The target is capsule biosynthesis phosphatase.

Target sequence: MKNLVIDLDYTICTPYENEDQVEDPALKYSQAAPIPDVIKKICEYKKNGFHITIHTSRNMRTYNGDVSAIIKNTLPIITEWLERHKVPYDAIVVGKPWCGNDGFYVDDKAIRPSEFRDLSYDQITELLNKEKI

Starting antibody Fv, numbered sequentially along each chain: VH: QVQLVQSGAEVKKPGASVKVSCKGSGYDIASQILHWVRQAPGQRLEWIGEILAKLSTIKYNQKFKGRVTLTVDISASTAYMELSSLRSEDTAVYYCARFPSSEGDDIWGQGTLVTVSS VL: DVVMTQSPLSLPVTPGEPASISCRSSQSLYDFFDPIHLNWYLQKPGQSPQLLIYGVSNRASGVPDRFSGSGSGTDFTLKISRVEAEDVGVYYCMQTFNYPDTFGQGTKVEIK

A model of the two together, with the target as the first chain:
Amino acid sequence: MKNLVIDLDYTICTPYENEDQVEDPALKYSQAAPIPDVIKKICEYKKNGFHITIHTSRNMRTYNGDVSAIIKNTLPIITEWLERHKVPYDAIVVGKPWCGNDGFYVDDKAIRPSEFRDLSYDQITELLNKEKI
Amino acid sequence: QVQLVQSGAEVKKPGASVKVSCKGSGYDIASQILHWVRQAPGQRLEWIGEILAKLSTIKYNQKFKGRVTLTVDISASTAYMELSSLRSEDTAVYYCARFPSSEGDDIWGQGTLVTVSS
Amino acid sequence: DVVMTQSPLSLPVTPGEPASISCRSSQSLYDFFDPIHLNWYLQKPGQSPQLLIYGVSNRASGVPDRFSGSGSGTDFTLKISRVEAEDVGVYYCMQTFNYPDTFGQGTKVEIK
């Protein structure tokens, strides 16, 4: 089975255009804008037999790392948004460690959202093979 | 009732190590981030690091790189902060704390005075 | 590191009068997908810090309504509408938006 594990914020969705307005916190996450080219690629991978897992750090700071609280309060909002925007998924995993604004993730199987959007599966495979020893 | 209770005051010599304990009661200490903060006399509060034991994640302030170790004994509901190679400027009150969640609950230990003097 | 700068550092007050404390961050604390994690604490002499305001403007449980917080981006304010004698101590702002977590210098509030 082939697996796609993909981030949510700034990867599948982005802030809506009125970024400087103060709005009701309960509504702002539900109004995040989809990134259509990323969603198109997710659909393509799903059709080709990939298992799709959404893996997100959303609200890790808000709930002080409490995964049970994130499942209770945050997951329904994520699920509603993904379904409304027709994002296919097989699983959602919360509790991804937050690396901060000045941090980053390092992984031999990771690519950037722009690479996911712009590259074919074969091109991605070739890119990832450069990290093999 | 949720609380964090710390070990007692310590006097150490330069170059020694100190291990401060923080016992949590009334909640699962491993399920939320536990922070360590210190305050030198007359100084601002300074963040040392955090540990989320359930997810095996630890973050340190780079100021303390290589000198601080955070652990949690889950069965004892007790967190530990160990600070090695002590210097006189490490004299401070050391706190364990749970910072507020969206419900506004924060919890601080009572503080542990560590005095480093020759 | 995000530097938190408080003003004033010393605030002598007369009971019954308003007080205002400013906190400015060296970078924006705004993220669309995350609430602003800007908190205010009061530390009374010989005590641990106690939470007053979390998430910019939310009063912690048991905190009197004379305390209020506001702000966005880089500029945050704690207001006390009528200072009482029990309000003396050192006030700190704190951010948990970016590592390392950082505190302001503190504002010492004293009765004149």
């Amino acid at each position: 089975m082939k697996n796609l594990v993909i981030d949510l914020d700034y990867t599948i969705c982005t802030p809506y255009e009125n970024e400087d307005q103060v709005e009701d916190p309960a509504l702002k996450y539900s109004q995040a804008a989809p990134i259509p080219d990323v969603i198109k690629k997710i659909c393509e991978y799903k059709k080709n037999g990939f298992h799709i897992t959404i893996h997100t750090s959303r609200n890790m700071r808000t709930y002080n790392g409490d995964v049970s609280a994130i499942i209770k309060n945050t997951l329904p909002i994520i699920t509603e948004w993904l379904e409304r925007h027709k994002v296919p998924y097989d699983a959602i995993v919360v509790g991804k460690p937050w690396c901060g604004n000045d941090g980053f993730y390092v992984d031999d199987k990771a690519i950037r959202p722009s690479e996911f959007r712009d590259l074919s599966y074969d091109q991605i495979t070739e890119l990832l093979n450069k990290e093999k020893i | 009732q949720v609380q964090l209770v710390q070990s007692g005051a310590e006097v150490k010599k330069p170059g020694a190590s100190v291990k401060v304990s923080c016992k949590g009661s009334g909640y699962d200490i491993a399920s939320q981030i536990l922070h360590w903060v210190r305050q030198a006399p007359g100084q601002r509060l300074e963040w040392i690091g955090e540990i989320l034991a359930k997810l095996s994640t630890i973050k340190y302030n780079q100021k303390f790189k290589g000198r601080v170790t955070l652990t949690v004994d889950i069965s004892a509901s007790t967190a530990y902060m160990e600070l090695s190679s002590l210097r006189s400027e490490d004299t401070a009150v050391y706190y364990c704390a749970r910072f507020p969640s969206s419900e506004g609950d924060d919890i601080w230990g009572q503080g542990t005075l560590v005095t480093v003097s020759s | 590191d995000v530097v938190m700068t408080q003003s004033p550092l010393s605030l002598p007050v007369t009971p019954g009068e308003p007080a205002s404390i400013s906190c400015r961050s060296s970078q924006s604390l705004y993220d669309f997908f995350d609430p602003i994690h800007l908190n205010w604490y009061l530390q009374k002499p010989g005590q641990s810090p106690q939470l007053l305001i979390y998430g910019v403007s939310n009063r912690a449980s048991g905190v009197p309504d004379r305390f209020s917080g506001s702000g966005s981006g880089t500029d945050f304010t704690l207001k006390i509408s009528r200072v009482e004698a029990e309000d003396v101590g050192v006030y700190y702002c704190m951010q948990t938006f970016n590592y390392p977590d950082t505190f302001g210098q503190g504002t010492k509030v004293e009765i004149k």

All structures and outcomes here are computed, reflecting how good each interface is predicted to be, and none has been tested experimentally.

What does H:p.Ser102Leu/L:p.Pro35Asn do to the starting design? It is predicted to boost binding, and becomes the template for subsequent substitutions. (H: and L: mark the heavy and light chains; target residues have no prefix.) In CDR-H3, H:Leu102 keeps serine's backbone hydrogen bond to Thr62 and contact with Tyr63, while its larger side chain also rests against Thr62. In CDR-L1, L:Asn35 only grazes Thr62, where proline packed, and elsewhere H:Glu103 gains a salt bridge to Lys72. Neither substitution can be credited alone.

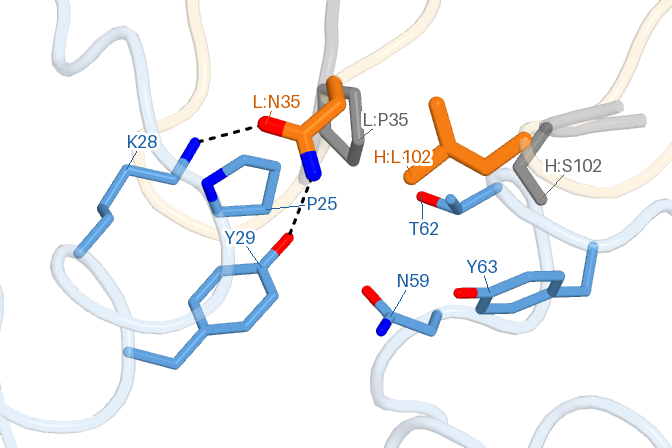
H:p.Ser102Leu/L:p.Pro35Asn, with old side chains gray, new ones orange, and target residues including Lys28, Thr62 and Tyr63 blue. These views use one predicted model apiece and draw its polar contacts as dashes; some don't hold up in repeat predictions, and the text doesn't count them.

How does H:p.Gln32Ala/L:p.Phe97Pro fare? It brings a large predicted loss. Alanine cannot reproduce H:Gln32's hydrogen bond to Asn64, and proline removes the L:Phe97 ring lying against Asn101 while constraining the CDR-L3 backbone. No reliable complex emerges, so these causes are inferred from the template.

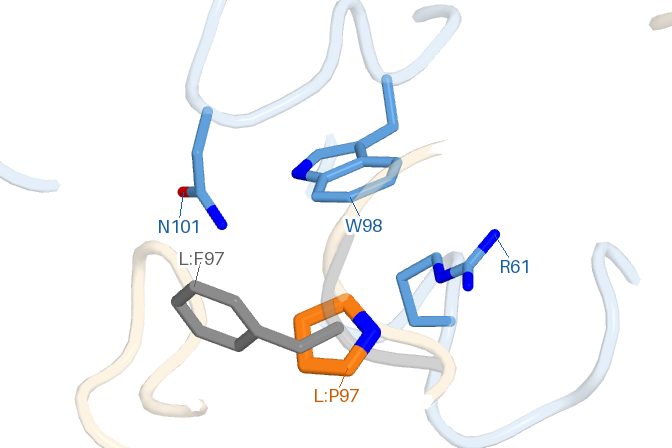
L:p.Phe97Pro overlaid on the template's pose, near Arg61, Trp98 and Asn101.

What about H:p.Phe99Tyr/H:p.Pro100Gln, in CDR-H3? The pair is predicted to destabilize the complex severely. H:Phe99's backbone hydrogen-bonds to Asn64, which H:Pro100 merely brushes. The variant's placement is uncertain, but proline's rigidity may shape this loop, or the added hydroxyl may fit poorly.

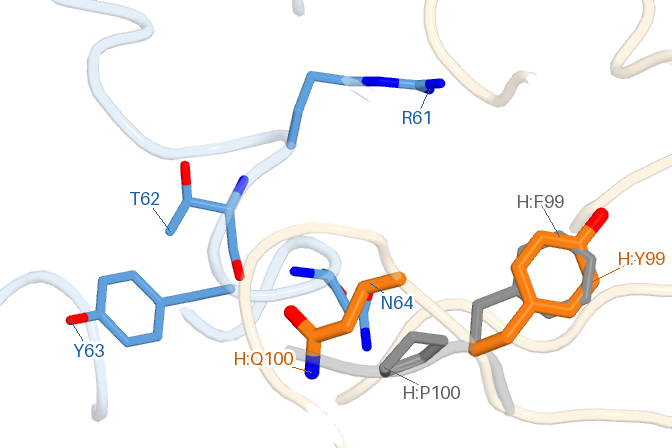
H:p.Phe99Tyr/H:p.Pro100Gln on the template's pose, beside Tyr63 and Asn64.

Where does H:p.Ser101Leu/L:p.Asp31Tyr lead? Predicted binding diminishes sharply, with no dependable structure. In the template, H:Ser101 sits against Tyr63 and L:Asp31 hydrogen-bonds to Tyr10. Both replacements are bulkier, so crowding is plausible at either site.

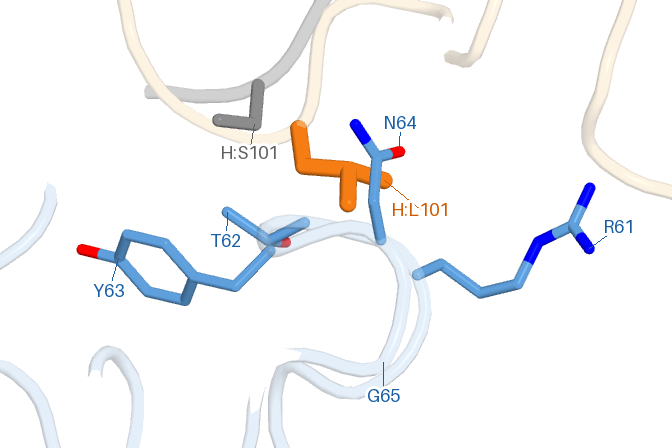
H:p.Ser101Leu superimposed on the template, with Thr62, Tyr63 and Asn64.

What follows from H:p.Pro100Leu/L:p.Asn98His? The predicted loss is large, and the binding mode unresolved. Histidine may miss the hydrogen bond L:Asn98 makes to Asn101's backbone. H:Pro100 is again replaced, which fits a loop-shaping role without isolating it.

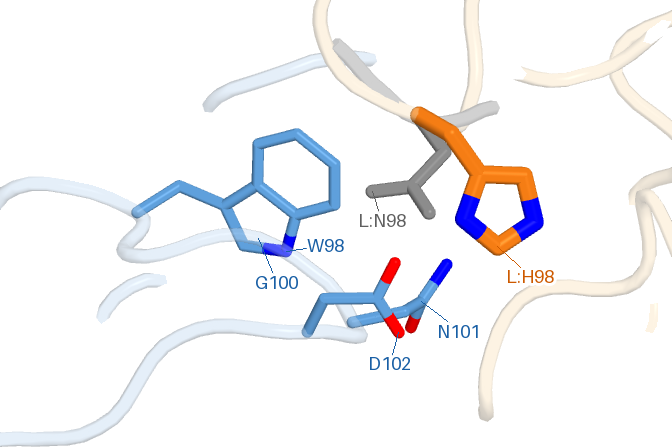
L:p.Asn98His on the template's pose, near Gly100, Asn101 and Asp102.

How does the complex respond to H:p.Glu103Asp/L:p.Phe32Tyr? It is predicted to be far less stable. Shortening H:Glu103 could put Lys72 and Asn73 out of reach, while tyrosine adds a hydroxyl where L:Phe32 nestles among Pro15, Lys28 and Ala32. Without a trustworthy structure, both explanations are tentative.

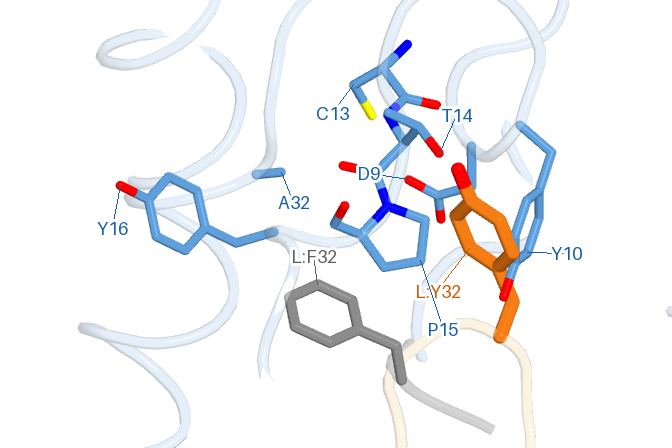
L:p.Phe32Tyr overlaid on the template, among Tyr10, Pro15 and Ala32.

What happens with L:p.Phe33Ala/L:p.Asn35Asp? This round yields a predicted gain, and both substitutions enter the template. L:Asp35 turns a marginal position into a salt bridge with Lys28, a contact with Pro25 and a backbone hydrogen bond to Thr62. L:Ala33 gives up the ring's broad packing but keeps the backbone bond to Tyr29 and adds bonding to Asn59, while L:Phe32 picks up Asp9 and Tyr29. These additions apparently outweigh the missing ring and lost hydrogen bonds to Tyr10 and Arg61.

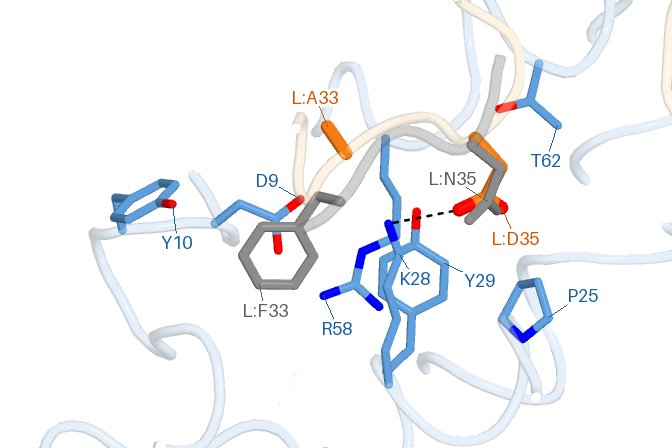
L:p.Phe33Ala/L:p.Asn35Asp with Pro25, Lys28, Tyr29 and Thr62.

How does H:p.Ser31His/H:p.Glu103Ser compare? It is predicted to diminish binding greatly. H:Ser31 is peripheral, whereas H:Glu103 pairs with Lys72 and hydrogen-bonds to Asn73. Serine lacks both its charge and its reach, a plausible cause, though the variant cannot be placed reliably.

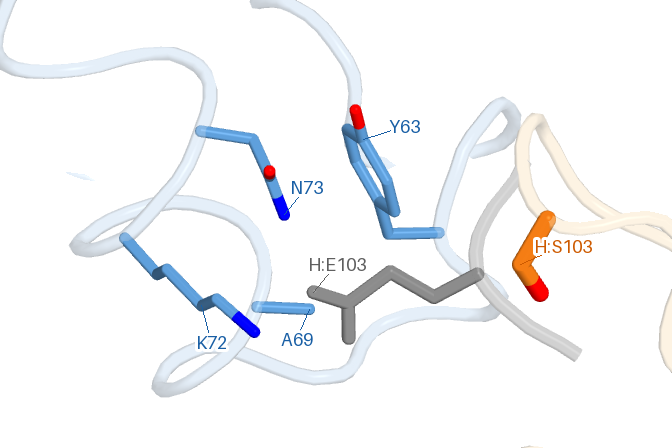
H:p.Glu103Ser on the template's pose, with Tyr63, Lys72 and Asn73.

What comes of H:p.Glu50His/L:p.Asp35Leu? A steep predicted loss follows, leaving no convincing complex. Both original acids form salt bridges, H:Glu50 in CDR-H2 with Arg61 and L:Asp35 with Lys28. Removing them probably leaves those positive charges poorly matched.

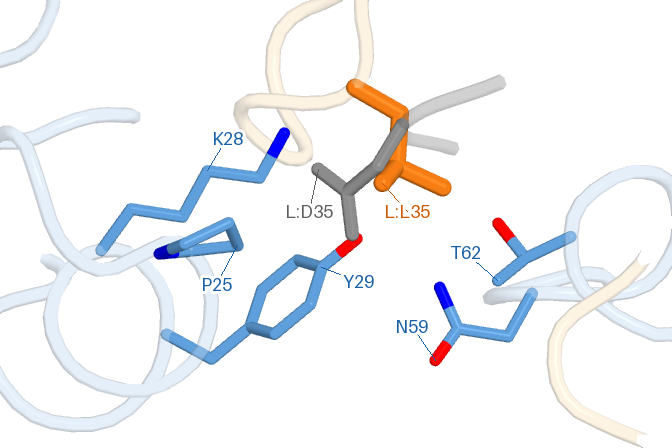
L:p.Asp35Leu superimposed on the template, near Pro25, Lys28 and Thr62.

And H:p.Leu102Lys/L:p.Phe32Asp? Together they are predicted to destabilize the complex drastically. H:Leu102 lies against Thr62 and Tyr63, and L:Phe32 against a patch including Asp9, Tyr10 and Pro15. The new arrangement is uncertain, but burying charges is costly, and Asp9 might repel the incoming aspartate.

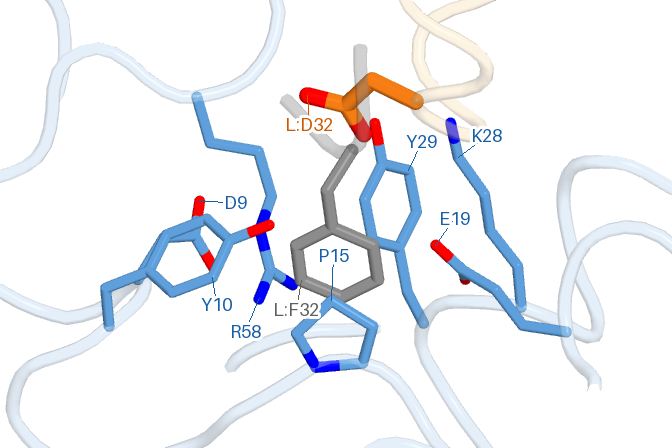
L:p.Phe32Asp overlaid on the template, beside Asp9, Tyr10 and Pro15.

What if the pairing is L:p.Phe32Asp/L:p.Asn98Leu? Predicted binding again falls far below the template's, with no credible pose. Besides the lost aromatic packing, leucine's side chain cannot supply L:Asn98's hydrogen bonds to Asn101 and Asp102. Suspicion falls on the recurring aspartate, although it is not tested alone.

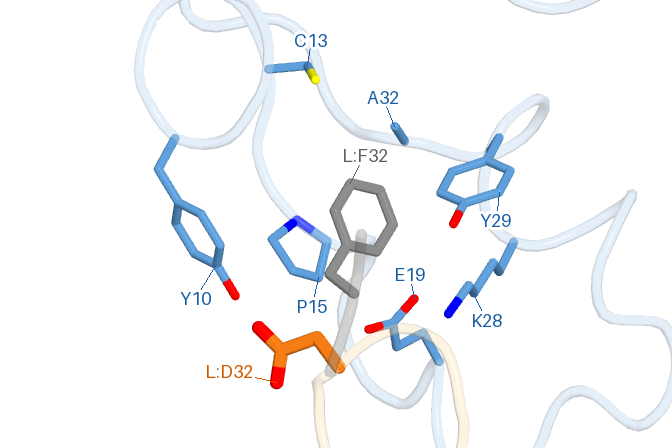
L:p.Phe32Asp on the template's pose, with Pro15, Lys28 and Tyr29.

What is the effect of L:p.Ala33Phe/L:p.Tyr99Trp? The pair is predicted to stabilize the complex and is carried forward. Restored L:Phe33 covers Asp9, Tyr10, Cys13, Pro15 and Tyr29, now with L:Asp35 in place, and L:Asp31 regains its bond to Tyr10. In CDR-L3, L:Trp99 trades tyrosine's hydrogen bond to Arg61 for packing across Trp98, Cys99 and Gly100. More buried surface may explain the gain, despite the loss of H:Glu50's salt bridge.

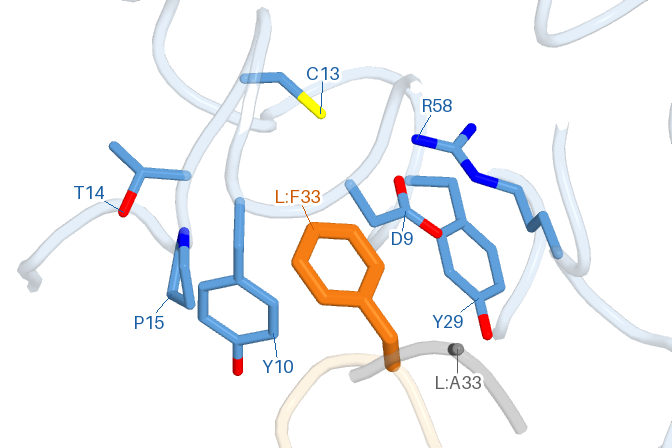
L:p.Ala33Phe among Asp9, Tyr10, Cys13, Pro15 and Tyr29.

How does L:p.Asp35Leu/L:p.Ile36Thr turn out? It produces a major predicted loss and no settled structure. L:Asp35 bridges to Lys28 and hydrogen-bonds to Tyr29, Asn59 and Thr62, whereas L:Ile36 hardly reaches the target. Losing that polar network is the likelier cause, consistent with the earlier leucine here.

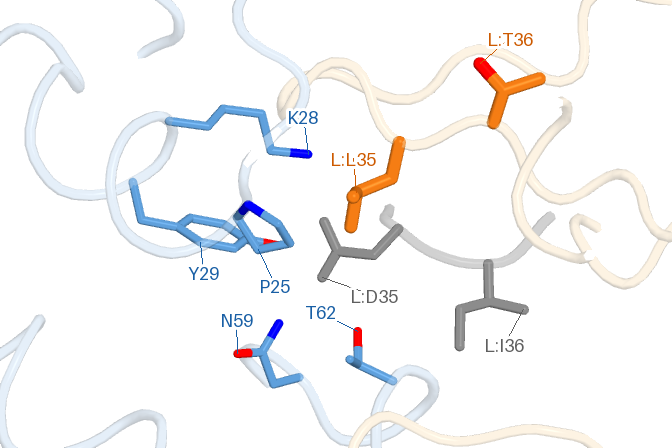
L:p.Asp35Leu/L:p.Ile36Thr overlaid on the template, near Lys28, Tyr29 and Asn59.

What does H:p.Leu55Val/H:p.Phe99Asn change? Binding is predicted to diminish steeply. H:Val55 loses leucine's faint contacts, while H:Asn99 keeps the backbone bond to Asn64. However, the bonds from H:Gln32 to Asn64 and H:Leu102 to Thr62 disappear, suggesting that the ring may support the surrounding loops.

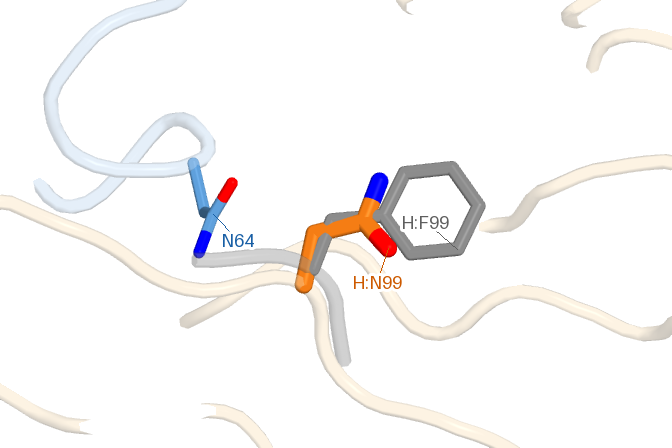
H:p.Phe99Asn beside Asn64.

Where does H:p.Ile33Asn/H:p.Glu103Trp land? Far behind the template in predicted binding. H:Asn33 retains the backbone bond to Asn64 but loses isoleucine's packing. H:Trp103 still touches Tyr63 and Asn73, yet lacks glutamate's hydrogen bond and Lys72 salt bridge, and L:Asp35's bridge also goes. Bulk seems a poor replacement for charge here.

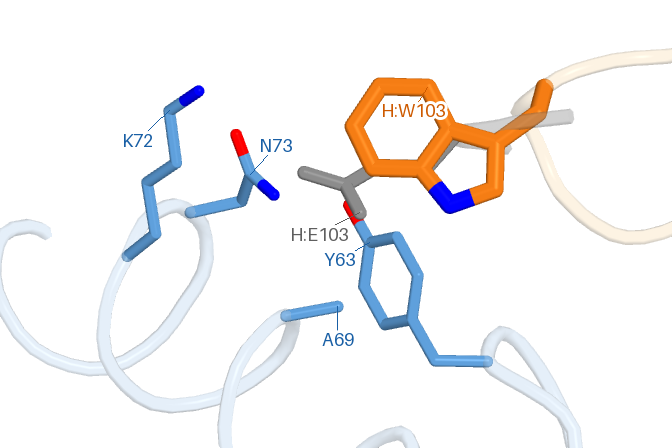
H:p.Glu103Trp with Tyr63, Ala69, Lys72 and Asn73.

How about H:p.Ser31Gln/L:p.Phe97Trp? The result is a predicted loss. H:Gln31 gains a hydrogen bond to Asp66, but neighbouring H:Gln32 lets go of Asn64. L:Trp97 stays against Asn101 while its backbone bond switches to Arg61. The new contacts may not repay those displaced.

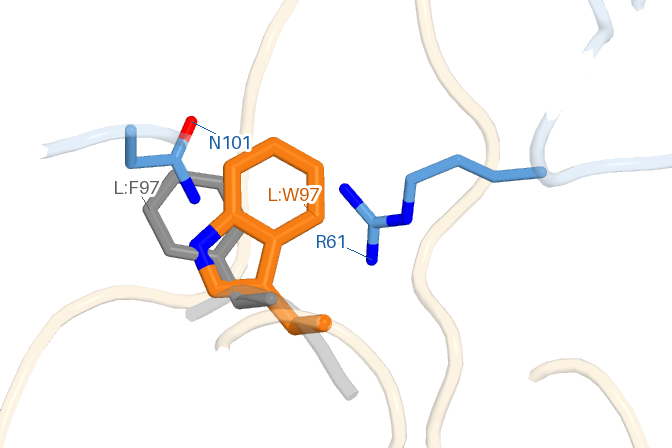
L:p.Phe97Trp near Arg61 and Asn101.

What results from L:p.Ser57Asp/L:p.Thr96Val? It is predicted to destabilize the complex. Neither L:Ser57 nor its replacement steadily touches the target, and L:Val96 preserves the backbone bond to Arg61. Some contacts shift elsewhere, including loss of L:Phe33's bond to Tyr29, but those at the substituted positions do not explain the outcome.

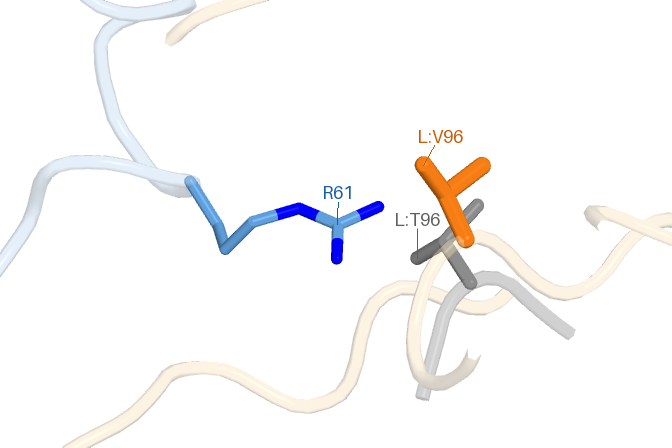
L:p.Thr96Val beside Arg61.

The best design overall is the template from round twelve, with a large predicted gain over the start. Its net substitutions are H:p.Ser102Leu/L:p.Pro35Asp/L:p.Tyr99Trp.

Final sequence: VH: QVQLVQSGAEVKKPGASVKVSCKGSGYDIASQILHWVRQAPGQRLEWIGEILAKLSTIKYNQKFKGRVTLTVDISASTAYMELSSLRSEDTAVYYCARFPSLEGDDIWGQGTLVTVSS VL: DVVMTQSPLSLPVTPGEPASISCRSSQSLYDFFDDIHLNWYLQKPGQSPQLLIYGVSNRASGVPDRFSGSGSGTDFTLKISRVEAEDVGVYYCMQTFNWPDTFGQGTKVEIK

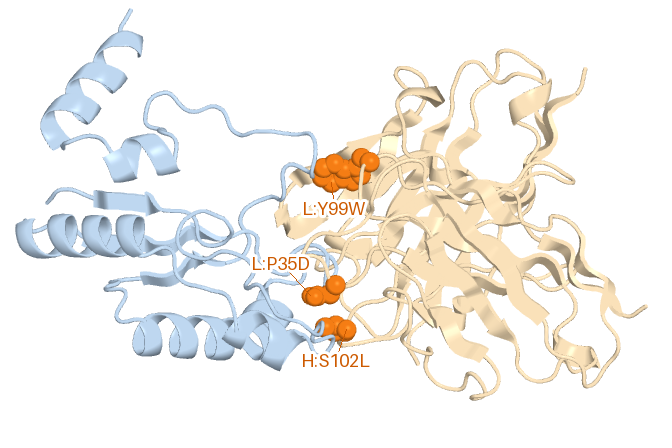
The final complex, with the target pale blue, the binder pale orange, and side chains differing from the start as orange spheres.

For this target, the predictions favor aromatic packing flanked by well-placed acids. L:Phe32 and L:Phe33 cover the patch around Pro15 and Tyr29, L:Trp99 meets Trp98, L:Phe97 meets Asn101, and hydrophobic H:Leu102 rests on Thr62 and Tyr63. L:Asp35 and H:Glu103 pair with Lys28 and Lys72. Amide side chains at H:Gln32 and L:Asn98 hydrogen-bond to Asn64 and Asn101, with the backbones of H:Ile33 and H:Phe99 also holding Asn64.

Because substitutions come in pairs, individual preferences remain inferences, and L:Phe33 can give way to alanine in at least one setting. The predictions favor keeping H:Phe99 and H:Pro100, and they argue against neutralizing either acid, making L:Phe32 more polar, or adding bulk at the expense of an existing polar contact.